# Editing a nanobody against a Saprospirales endonuclease domain-containing protein

The target is an endonuclease domain-containing protein from Saprospirales, possibly a single domain of it. The nanobody covers a surface of helices, strands and connecting loops, where aromatic and aliphatic side chains mix with charged ones.

Target sequence: MSYKTVLELARWMRTNPTPAEQIFWSKVRNKKFYGLKFYRQYIIEHSNILGSKSFFISDFYCHQGKTIIEIDGDIHHYQMEYDQLREERLIEMEYNILRFENDLVLNNWNAVESELKRKLLL

Starting nanobody: QVQLVESGGGLVQAGGSLRLSCAASGSISSILILGWYRQAPGKERELVAAIRIENSSLYYADSVKGRFTISRDNAKNTVYLQMNSLKPEDTAVYYCAAILSRFLDFYWGQGTQVTVSS

Co-folded model of the target and the binder:
Amino acid sequence: MSYKTVLELARWMRTNPTPAEQIFWSKVRNKKFYGLKFYRQYIIEHSNILGSKSFFISDFYCHQGKTIIEIDGDIHHYQMEYDQLREERLIEMEYNILRFENDLVLNNWNAVESELKRKLLL
Amino acid sequence: QVQLVESGGGLVQAGGSLRLSCAASGSISSILILGWYRQAPGKERELVAAIRIENSSLYYADSVKGRFTISRDNAKNTVYLQMNSLKPEDTAVYYCAAILSRFLDFYWGQGTQVTVSS
């Protein structure tokens, strides 16, 4: 799959966030979270097999701690074990993965903030 | 696994219309993005229109904005591409595509030919 296609998808999702993504971004954009820079819909090349590249698009990314942030909605509930091996690939690449449920981001930002501080600042 | 079956392609005069359909079956509850790509001879497959299932937001390539409309029938698990004001440049094989995860696992239909004559 071409990088151009991945870039178009990432740009589209940045401009069309879910409600939880919108709330998260409102709290961290412009270095509002302790001076840290966050990226939306961040593209990671996780494999290149004989010139065939594969990509991952994270909901958010922070360079501090090389941290991927995923906000999981109802689709995560249906996602059997499809991505488990590929997530291990990201961990082997030394990424840290933080997951928050949609409802937590929507309804309890203080809990999200506490976990972000714990993982990113300590 | 997801299976995608396209229909509705054909030959049409410039300025005409076609409606493409794509019926999805299988593990459809896991679909993140459902949409249409096209590939003209000697060119890369390009994204034409898509729906983000989680929030129903829509994407259109600049070349089709205002002429093409993507829509979804949840009851039939079907996505449509209404193509109006067709141009010879729209001639391509049109593929339905489903993206099941953030690791961008694409599932493709077999494609349907659209030919627009001048």
């Amino acid at each position: 799959m071409s990088y151009k296609t991945v870039l178009e998808l990432a740009r589209w999702m940045r401009t069309n966030p879910t409600p939880a993504e919108q709330i998260f971004w409102s709290k961290v954009r412009n270095k509002k979270f302790y001076g840290l820079k966050f990226y939306r819909q961040y593209i990671i090349e996780h494999s290149n097999i004989l010139g065939s590249k594969s990509f991952f698009i994270s909901d958010f990314y922070c360079h501090q701690g090389k941290t991927i942030i995923e906000i999981d909605g109802d689709i995560h509930h249906y996602q059997m074990e499809y991505d488990q091996l590929r997530e291990e690939r990201l961990i082997e690449m030394e990424y840290n993965i933080l997951r928050f449920e949609n409802d937590l981001v929507l309804n309890n930002w203080n809990a999200v903030e506490s976990e972000l501080k714990r993982k990113l600042l300590l | 696994q997801v299976q995608l079956v396209e229909s509705g392609g054909g030959l049409v005069q410039a300025g005409g219309s076609l409606r493409l359909s794509c019926a999805a079956s299988g593990s459809i509850s896991s679909i993140l993005i459902l949409g249409w790509y096209r590939q003209a001879p000697g060119k890369e497959r390009e994204l034409v229109a898509a729906i983000r299932i989680e929030n129903s937001s829509l994407y259109y390539a600049d070349s089709v904005k205002g002429r093409f409309t993507i829509s979804r029938d949840n009851a039939k698990n079907t996505v449509y591409l209404q193509m109006n004001s067709l141009k010879p440049e729209d001639t391509a094989v049109y593929y339905c595509a489903a993206i099941l995860s953030r690791f961008l696992d694409f599932y493709w239909g077999q494609g349907t030919q659209v030919t627009v004559s001048s």

All structures and effects on binding here are computed, not measured. Each step edits the template, meaning the best design so far. Numbering runs sequentially along each chain, not by an antibody scheme.

## Step 1: serine 29 to aspartate

How would this edit change predicted engagement with the target?

Result: Engagement stays about the same. In CDR1, serine only grazes target Ile75 and Tyr78, and aspartate only Tyr78. The template stays.

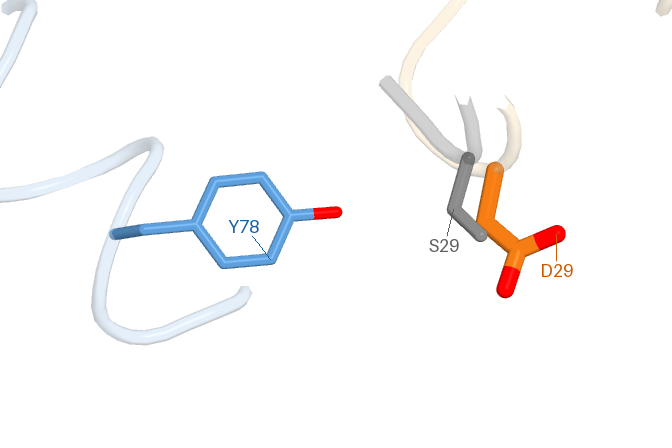
Serine 29 to aspartate near Tyr78, with the old side chain gray, the new one orange and target residues blue. Dashes in these pictures mark polar contacts in a single prediction; the description keeps to bonds found in a majority of the models.

## Step 2: aspartate 105 to tyrosine

Does this variant still hold the target as well in the model?

Result: Yes, about as well. This CDR3 aspartate pairs with target Arg86 but lies near the like-charged Asp83. Tyrosine gives up both and rests against Tyr82, apparently an even trade. Aspartate stays.

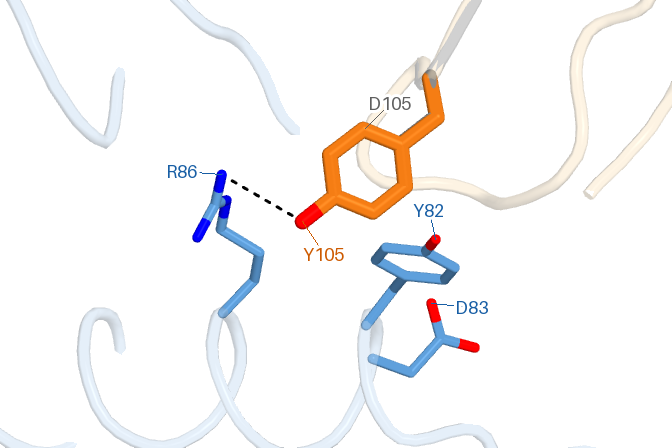
Aspartate 105 to tyrosine, with target Tyr82, Asp83 and Arg86.

## Step 3: serine 27 to alanine

Would you expect this edit to loosen the predicted hold?

Result: No, it is essentially unchanged. Neither residue makes lasting target contact from this CDR1 position. Serine stays.

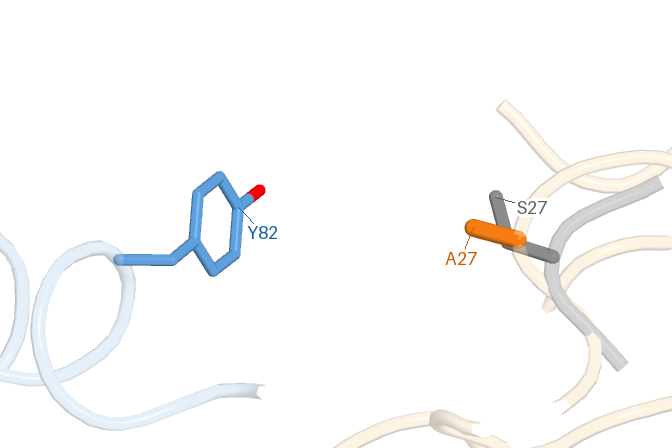
Serine 27 to alanine, with target Tyr82.

## Step 4: phenylalanine 103 to isoleucine

Which is predicted to bind more tightly, this variant or the template?

Result: The template, by far. The CDR3 ring nestles among target His46, Phe56, Asp83, Arg86, Glu87 and Leu90. Isoleucine reaches just Tyr82 and Arg86, and some CDR2 contacts disappear. A shorter, branched hydrophobe seems unable to fill this pocket.

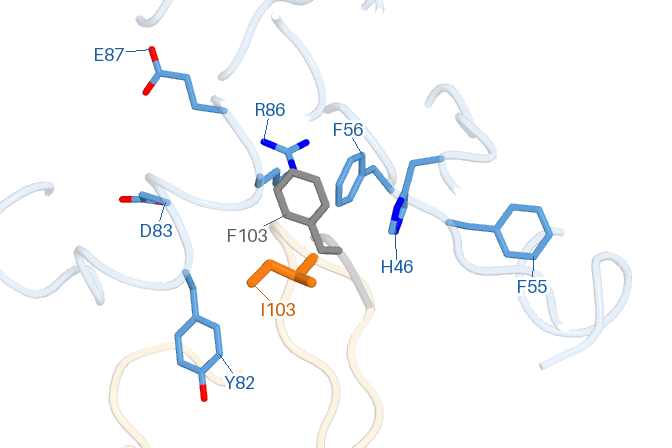
Phenylalanine 103 to isoleucine, with target His46, Phe56, Tyr82 and Arg86.

## Step 5: aspartate 105 to asparagine

How would this edit alter predicted engagement?

Result: It strengthens engagement, and the variant becomes the template. Asparagine drops the salt bridge to target Arg86 and the repulsion from Asp83, and lies against Tyr82. Tyrosine did likewise without benefit, so smaller size may matter alongside neutrality.

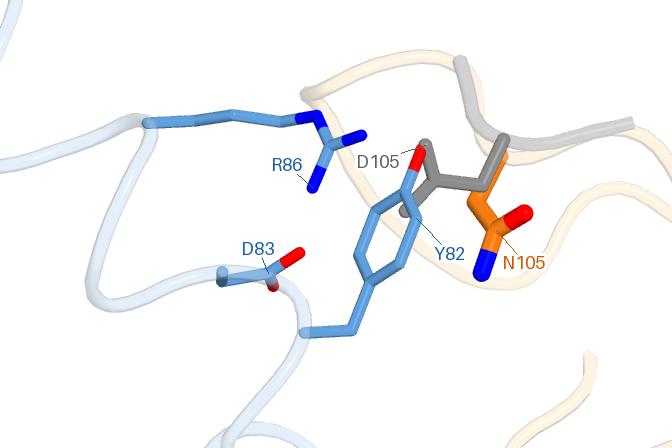
Aspartate 105 to asparagine, with target Tyr82, Asp83 and Arg86.

## Step 6: isoleucine 51 to tyrosine

Is the modelled hold as good after this edit?

Result: Yes, much the same. Either CDR2 side chain merely brushes target Trp12, so the ring adds no evident contact. Isoleucine stays.

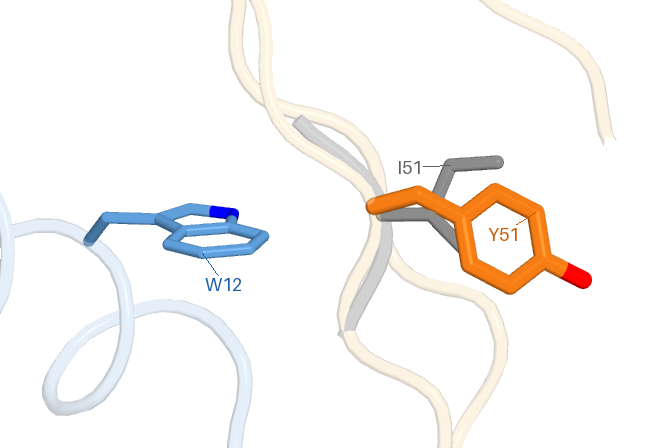
Isoleucine 51 to tyrosine, with target Trp12.

## Step 7: phenylalanine 106 to tyrosine

Would you expect the modelled grip to loosen?

Result: No, it tightens, and the edit joins the template. Both rings lie against target Met1 from CDR3. Binder Tyr59 gains a hydrogen bond to target Glu8, and binder Ile99 now touches Met1. The hydroxyl has no clear partner, so the benefit may be indirect.

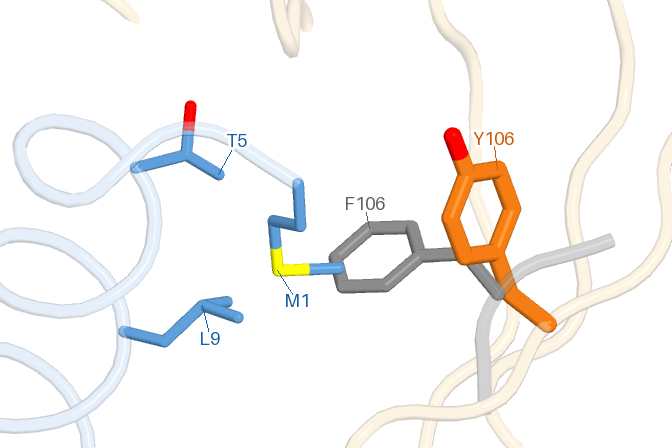
Phenylalanine 106 to tyrosine, with target Met1, Thr5 and Leu9.

## Step 8: phenylalanine 103 to arginine

Compare this variant with the template: which is predicted to bind better?

Result: The template, by a wide margin. Of the ring's partners, arginine keeps only target Phe56 and Leu90, and it brings positive charge near target Arg99. Binder Ser101 and Arg102 each lose a hydrogen bond. New contacts elsewhere apparently cannot offset poorer packing and repulsion.

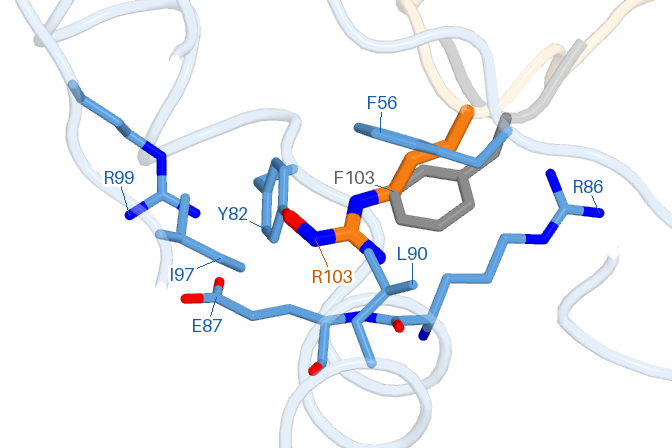
Phenylalanine 103 to arginine, with target Phe56, Leu90 and Arg99.

## Step 9: arginine 102 to lysine

What would this edit do to predicted engagement?

Result: Very little. Lysine keeps this CDR3 arginine's salt bridge to target Asp59, hydrogen bonds to Gln41 and the Ile57 backbone, and most of its packing. The lost salt bridge to Glu21 seems dispensable here. Arginine stays.

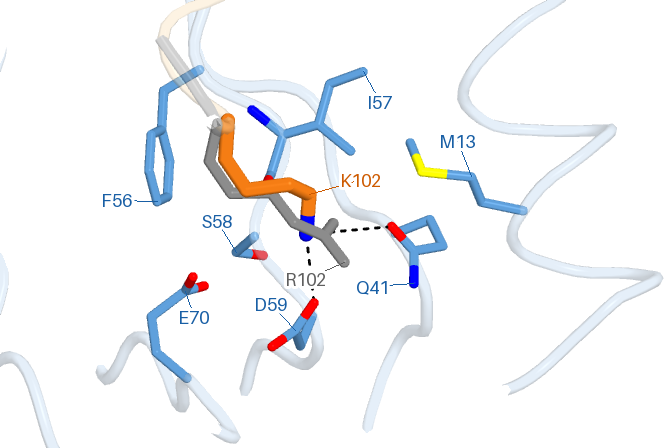
Arginine 102 to lysine, with target Gln41, Ile57 and Asp59.

## Step 10: phenylalanine 103 to glutamine

Does this variant hold on as well in the model?

Result: No, far less well, so phenylalanine stays. Glutamine touches only target Phe56 and Arg86, and binder Arg102 loses a hydrogen bond to the target's Ile57 backbone. Aliphatic, charged and polar replacements all shed contacts, suggesting the pocket favors a broad, flat ring.

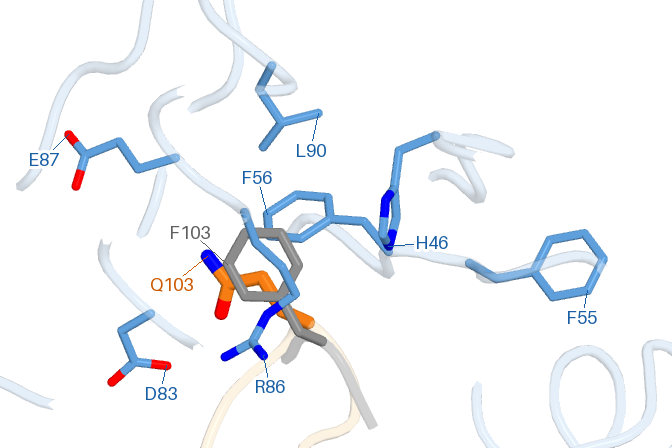
Phenylalanine 103 to glutamine, with target Phe56, Arg86 and Leu90.

## Step 11: leucine 104 to tryptophan

Would you expect a looser predicted hold?

Result: Yes, it loosens, so leucine stays. From CDR3, leucine fits among target Met1, Val6, Phe55 and Ile57. Tryptophan keeps Ile57 but otherwise meets Leu9 and Met13, while binder Ser101 and Arg102 lose polar contacts. Its bulk probably displaces the loop.

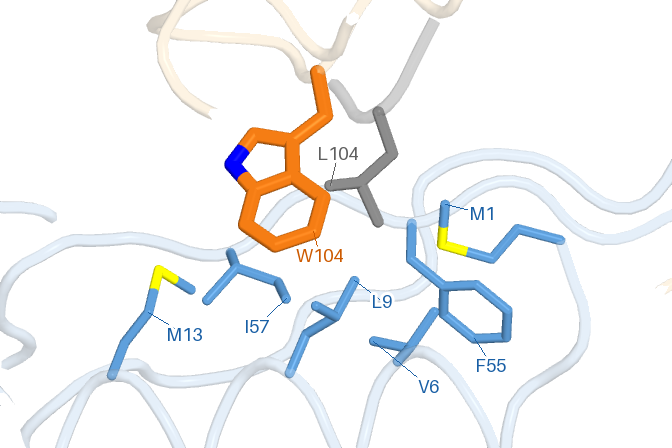
Leucine 104 to tryptophan, with target Val6, Leu9, Met13, Phe55 and Ile57.

## Step 12: arginine 52 to lysine

Which should bind more tightly in the model, variant or template?

Result: The template, by a long way. This CDR2 arginine lies against target Trp12 and Met13, bonds to the Asn16 backbone and pairs with Glu21. Lysine retains only Trp12, and binder Glu54, Asn55 and Tyr59 lose hydrogen bonds. Positive charge alone appears insufficient without arginine's reach and flat, multiply bonding tip.

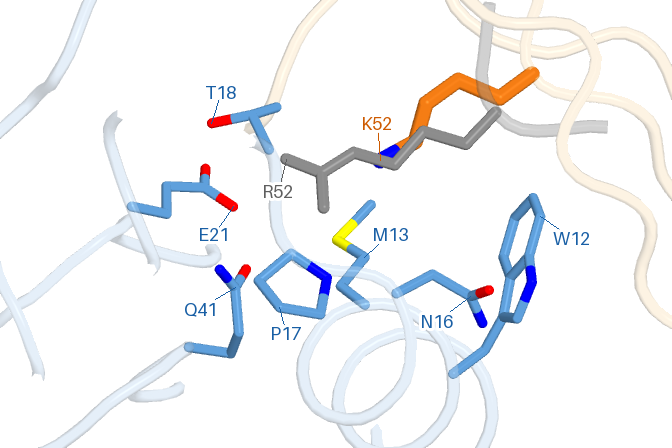
Arginine 52 to lysine, with target Trp12, Met13, Asn16 and Glu21.

## Step 13: leucine 104 to asparagine

How would predicted engagement respond to this edit?

Result: It weakens sharply, so leucine stays. Asparagine scarcely reaches leucine's four hydrophobic partners, and binder Arg102 loses hydrogen bonds to target Gln41 and Ile57. Taken with tryptophan, this suggests the site needs both nonpolar character and moderate size.

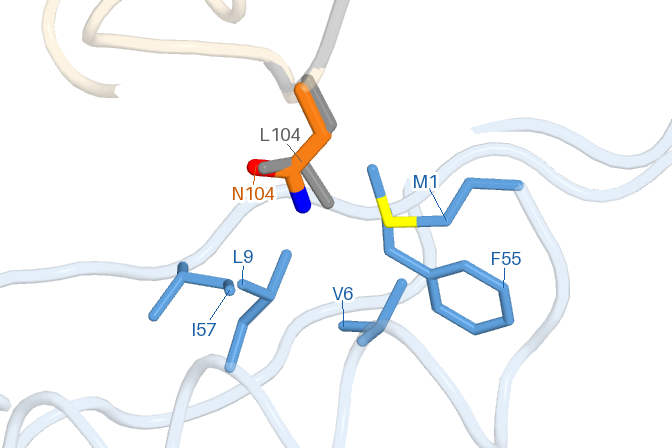
Leucine 104 to asparagine, with target Met1, Val6, Phe55 and Ile57.

## Step 14: arginine 102 to serine

Is the target still held as well in the prediction?

Result: Yes, about as well. Serine loses both salt bridges but hydrogen-bonds to target Glu70. Arginine, lysine and serine all touch target Phe56 and pair backbone to backbone with Ile57, which may matter more than charge. Arginine stays.

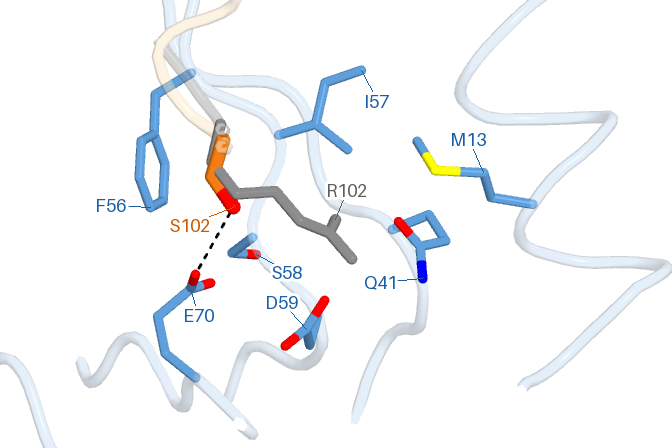
Arginine 102 to serine, with target Phe56, Ile57 and Glu70.

## Step 15: leucine 58 to threonine

Would you expect this edit to slacken the modelled hold?

Result: No, it hardly changes. This CDR2 position hydrogen-bonds to target Trp12 through its backbone, which threonine does equally well. Leucine stays.

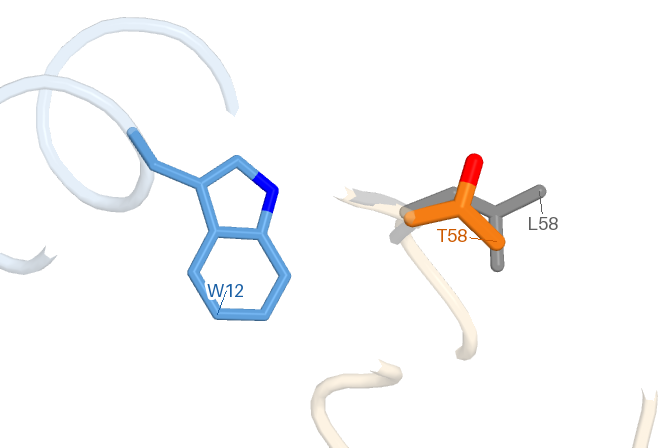
Leucine 58 to threonine, with target Trp12.

## Step 16: leucine 32 to phenylalanine

Between this variant and the template, which has the tighter predicted binding?

Result: The variant, which becomes the template. This CDR1 leucine has no lasting contact, whereas phenylalanine reaches target Met13. Binder Arg102 cedes its Met13 contact, Arg52 loses its bond to the target's Asn16 backbone, and Tyr37 gains contact with target Thr5. Favorable packing of ring against methionine plausibly outweighs the losses.

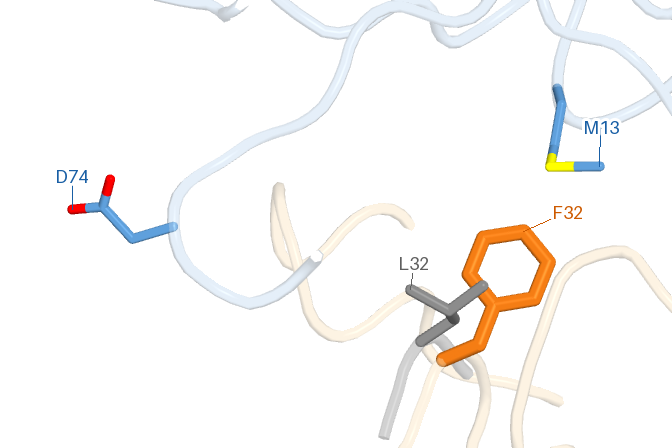
Leucine 32 to phenylalanine, with target Met13 and Asp74.

## Step 17: serine 57 to valine

How would this edit affect modelled engagement?

Result: It weakens engagement, so serine stays. Valine keeps this CDR2 serine's contact with target Asn16 and adds Trp12, but binder Asn55 loses its hydrogen bond to the target's Pro17 backbone. The extra bulk may nudge the loop aside.

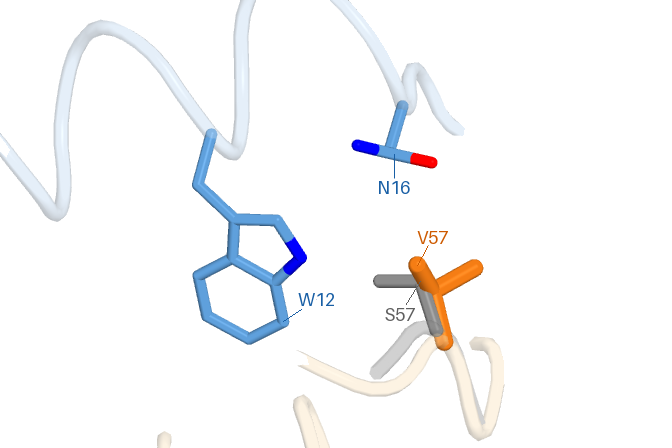
Serine 57 to valine, with target Trp12 and Asn16.

## Step 18: arginine 52 to leucine

Does this variant keep as firm a predicted hold?

Result: No, it holds less well, so arginine stays. Leucine preserves packing against target Trp12 and Met13 but cannot pair with Glu21. As with lysine, binder Glu54 and Asn55 lose their bonds to target Asn102 and Pro17, suggesting arginine also positions its neighbors.

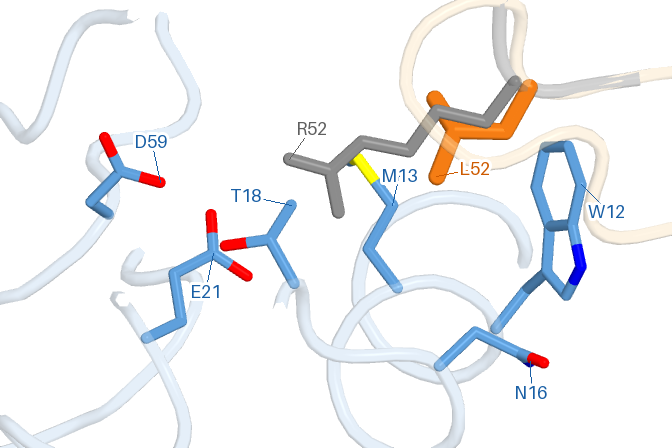
Arginine 52 to leucine, with target Trp12, Met13 and Glu21.

## Step 19: serine 57 to methionine

Would you expect the computed hold to loosen?

Result: Yes, it does, so serine stays. Methionine still touches target Asn16, but the bond from binder Asn55 to target Pro17 disappears again. Branched or flexible, a larger nonpolar side chain seems to disturb this loop.

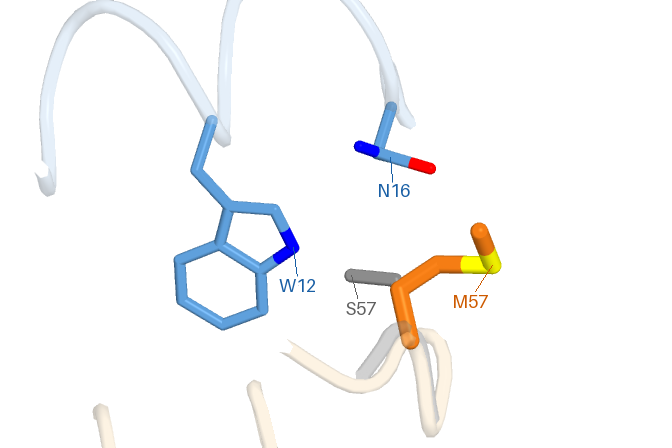
Serine 57 to methionine, with target Trp12 and Asn16.

## The best design

The best design carries aspartate 105 to asparagine, phenylalanine 106 to tyrosine and leucine 32 to phenylalanine. Its interface is modelled with confidence, and its predicted binding is far better than the starting nanobody's.

Final sequence: QVQLVESGGGLVQAGGSLRLSCAASGSISSIFILGWYRQAPGKERELVAAIRIENSSLYYADSVKGRFTISRDNAKNTVYLQMNSLKPEDTAVYYCAAILSRFLNYYWGQGTQVTVSS

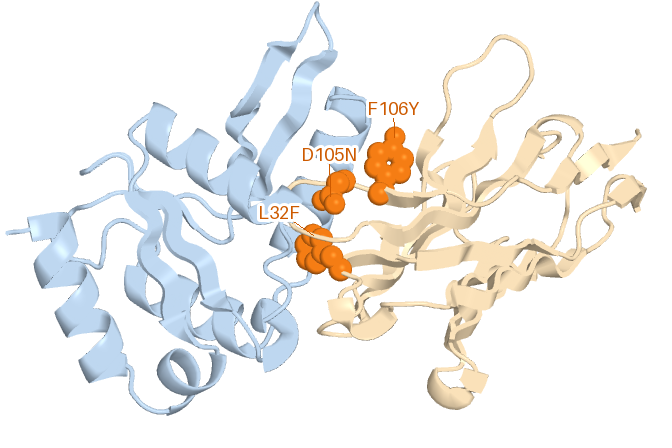
The whole final complex, with the target pale blue, the binder pale orange and side chains that differ from the start as orange spheres.

## What this target wants from a binder

The predictions favor three anchors on the binder. Phe103 supplies an aromatic ring for the pocket around target Phe56 and Leu90. Leu104 offers a medium-sized hydrophobe to target Met1, Val6, Phe55 and Ile57. Arg52 combines packing against target Trp12 and Met13 with a salt bridge to Glu21.

Around these, the models prefer phenylalanine at binder position 32, neutral asparagine at 105, tyrosine at 106 and small serine at 57. Positions 27, 29, 51, 58 and 102 tolerate the edits tried, with 58 and 102 keeping their backbone hydrogen bonds.

The predictions argue against losing the ring at 103, putting a polar or oversized residue at 104, replacing Arg52 even with lysine, and adding hydrophobic bulk at 57.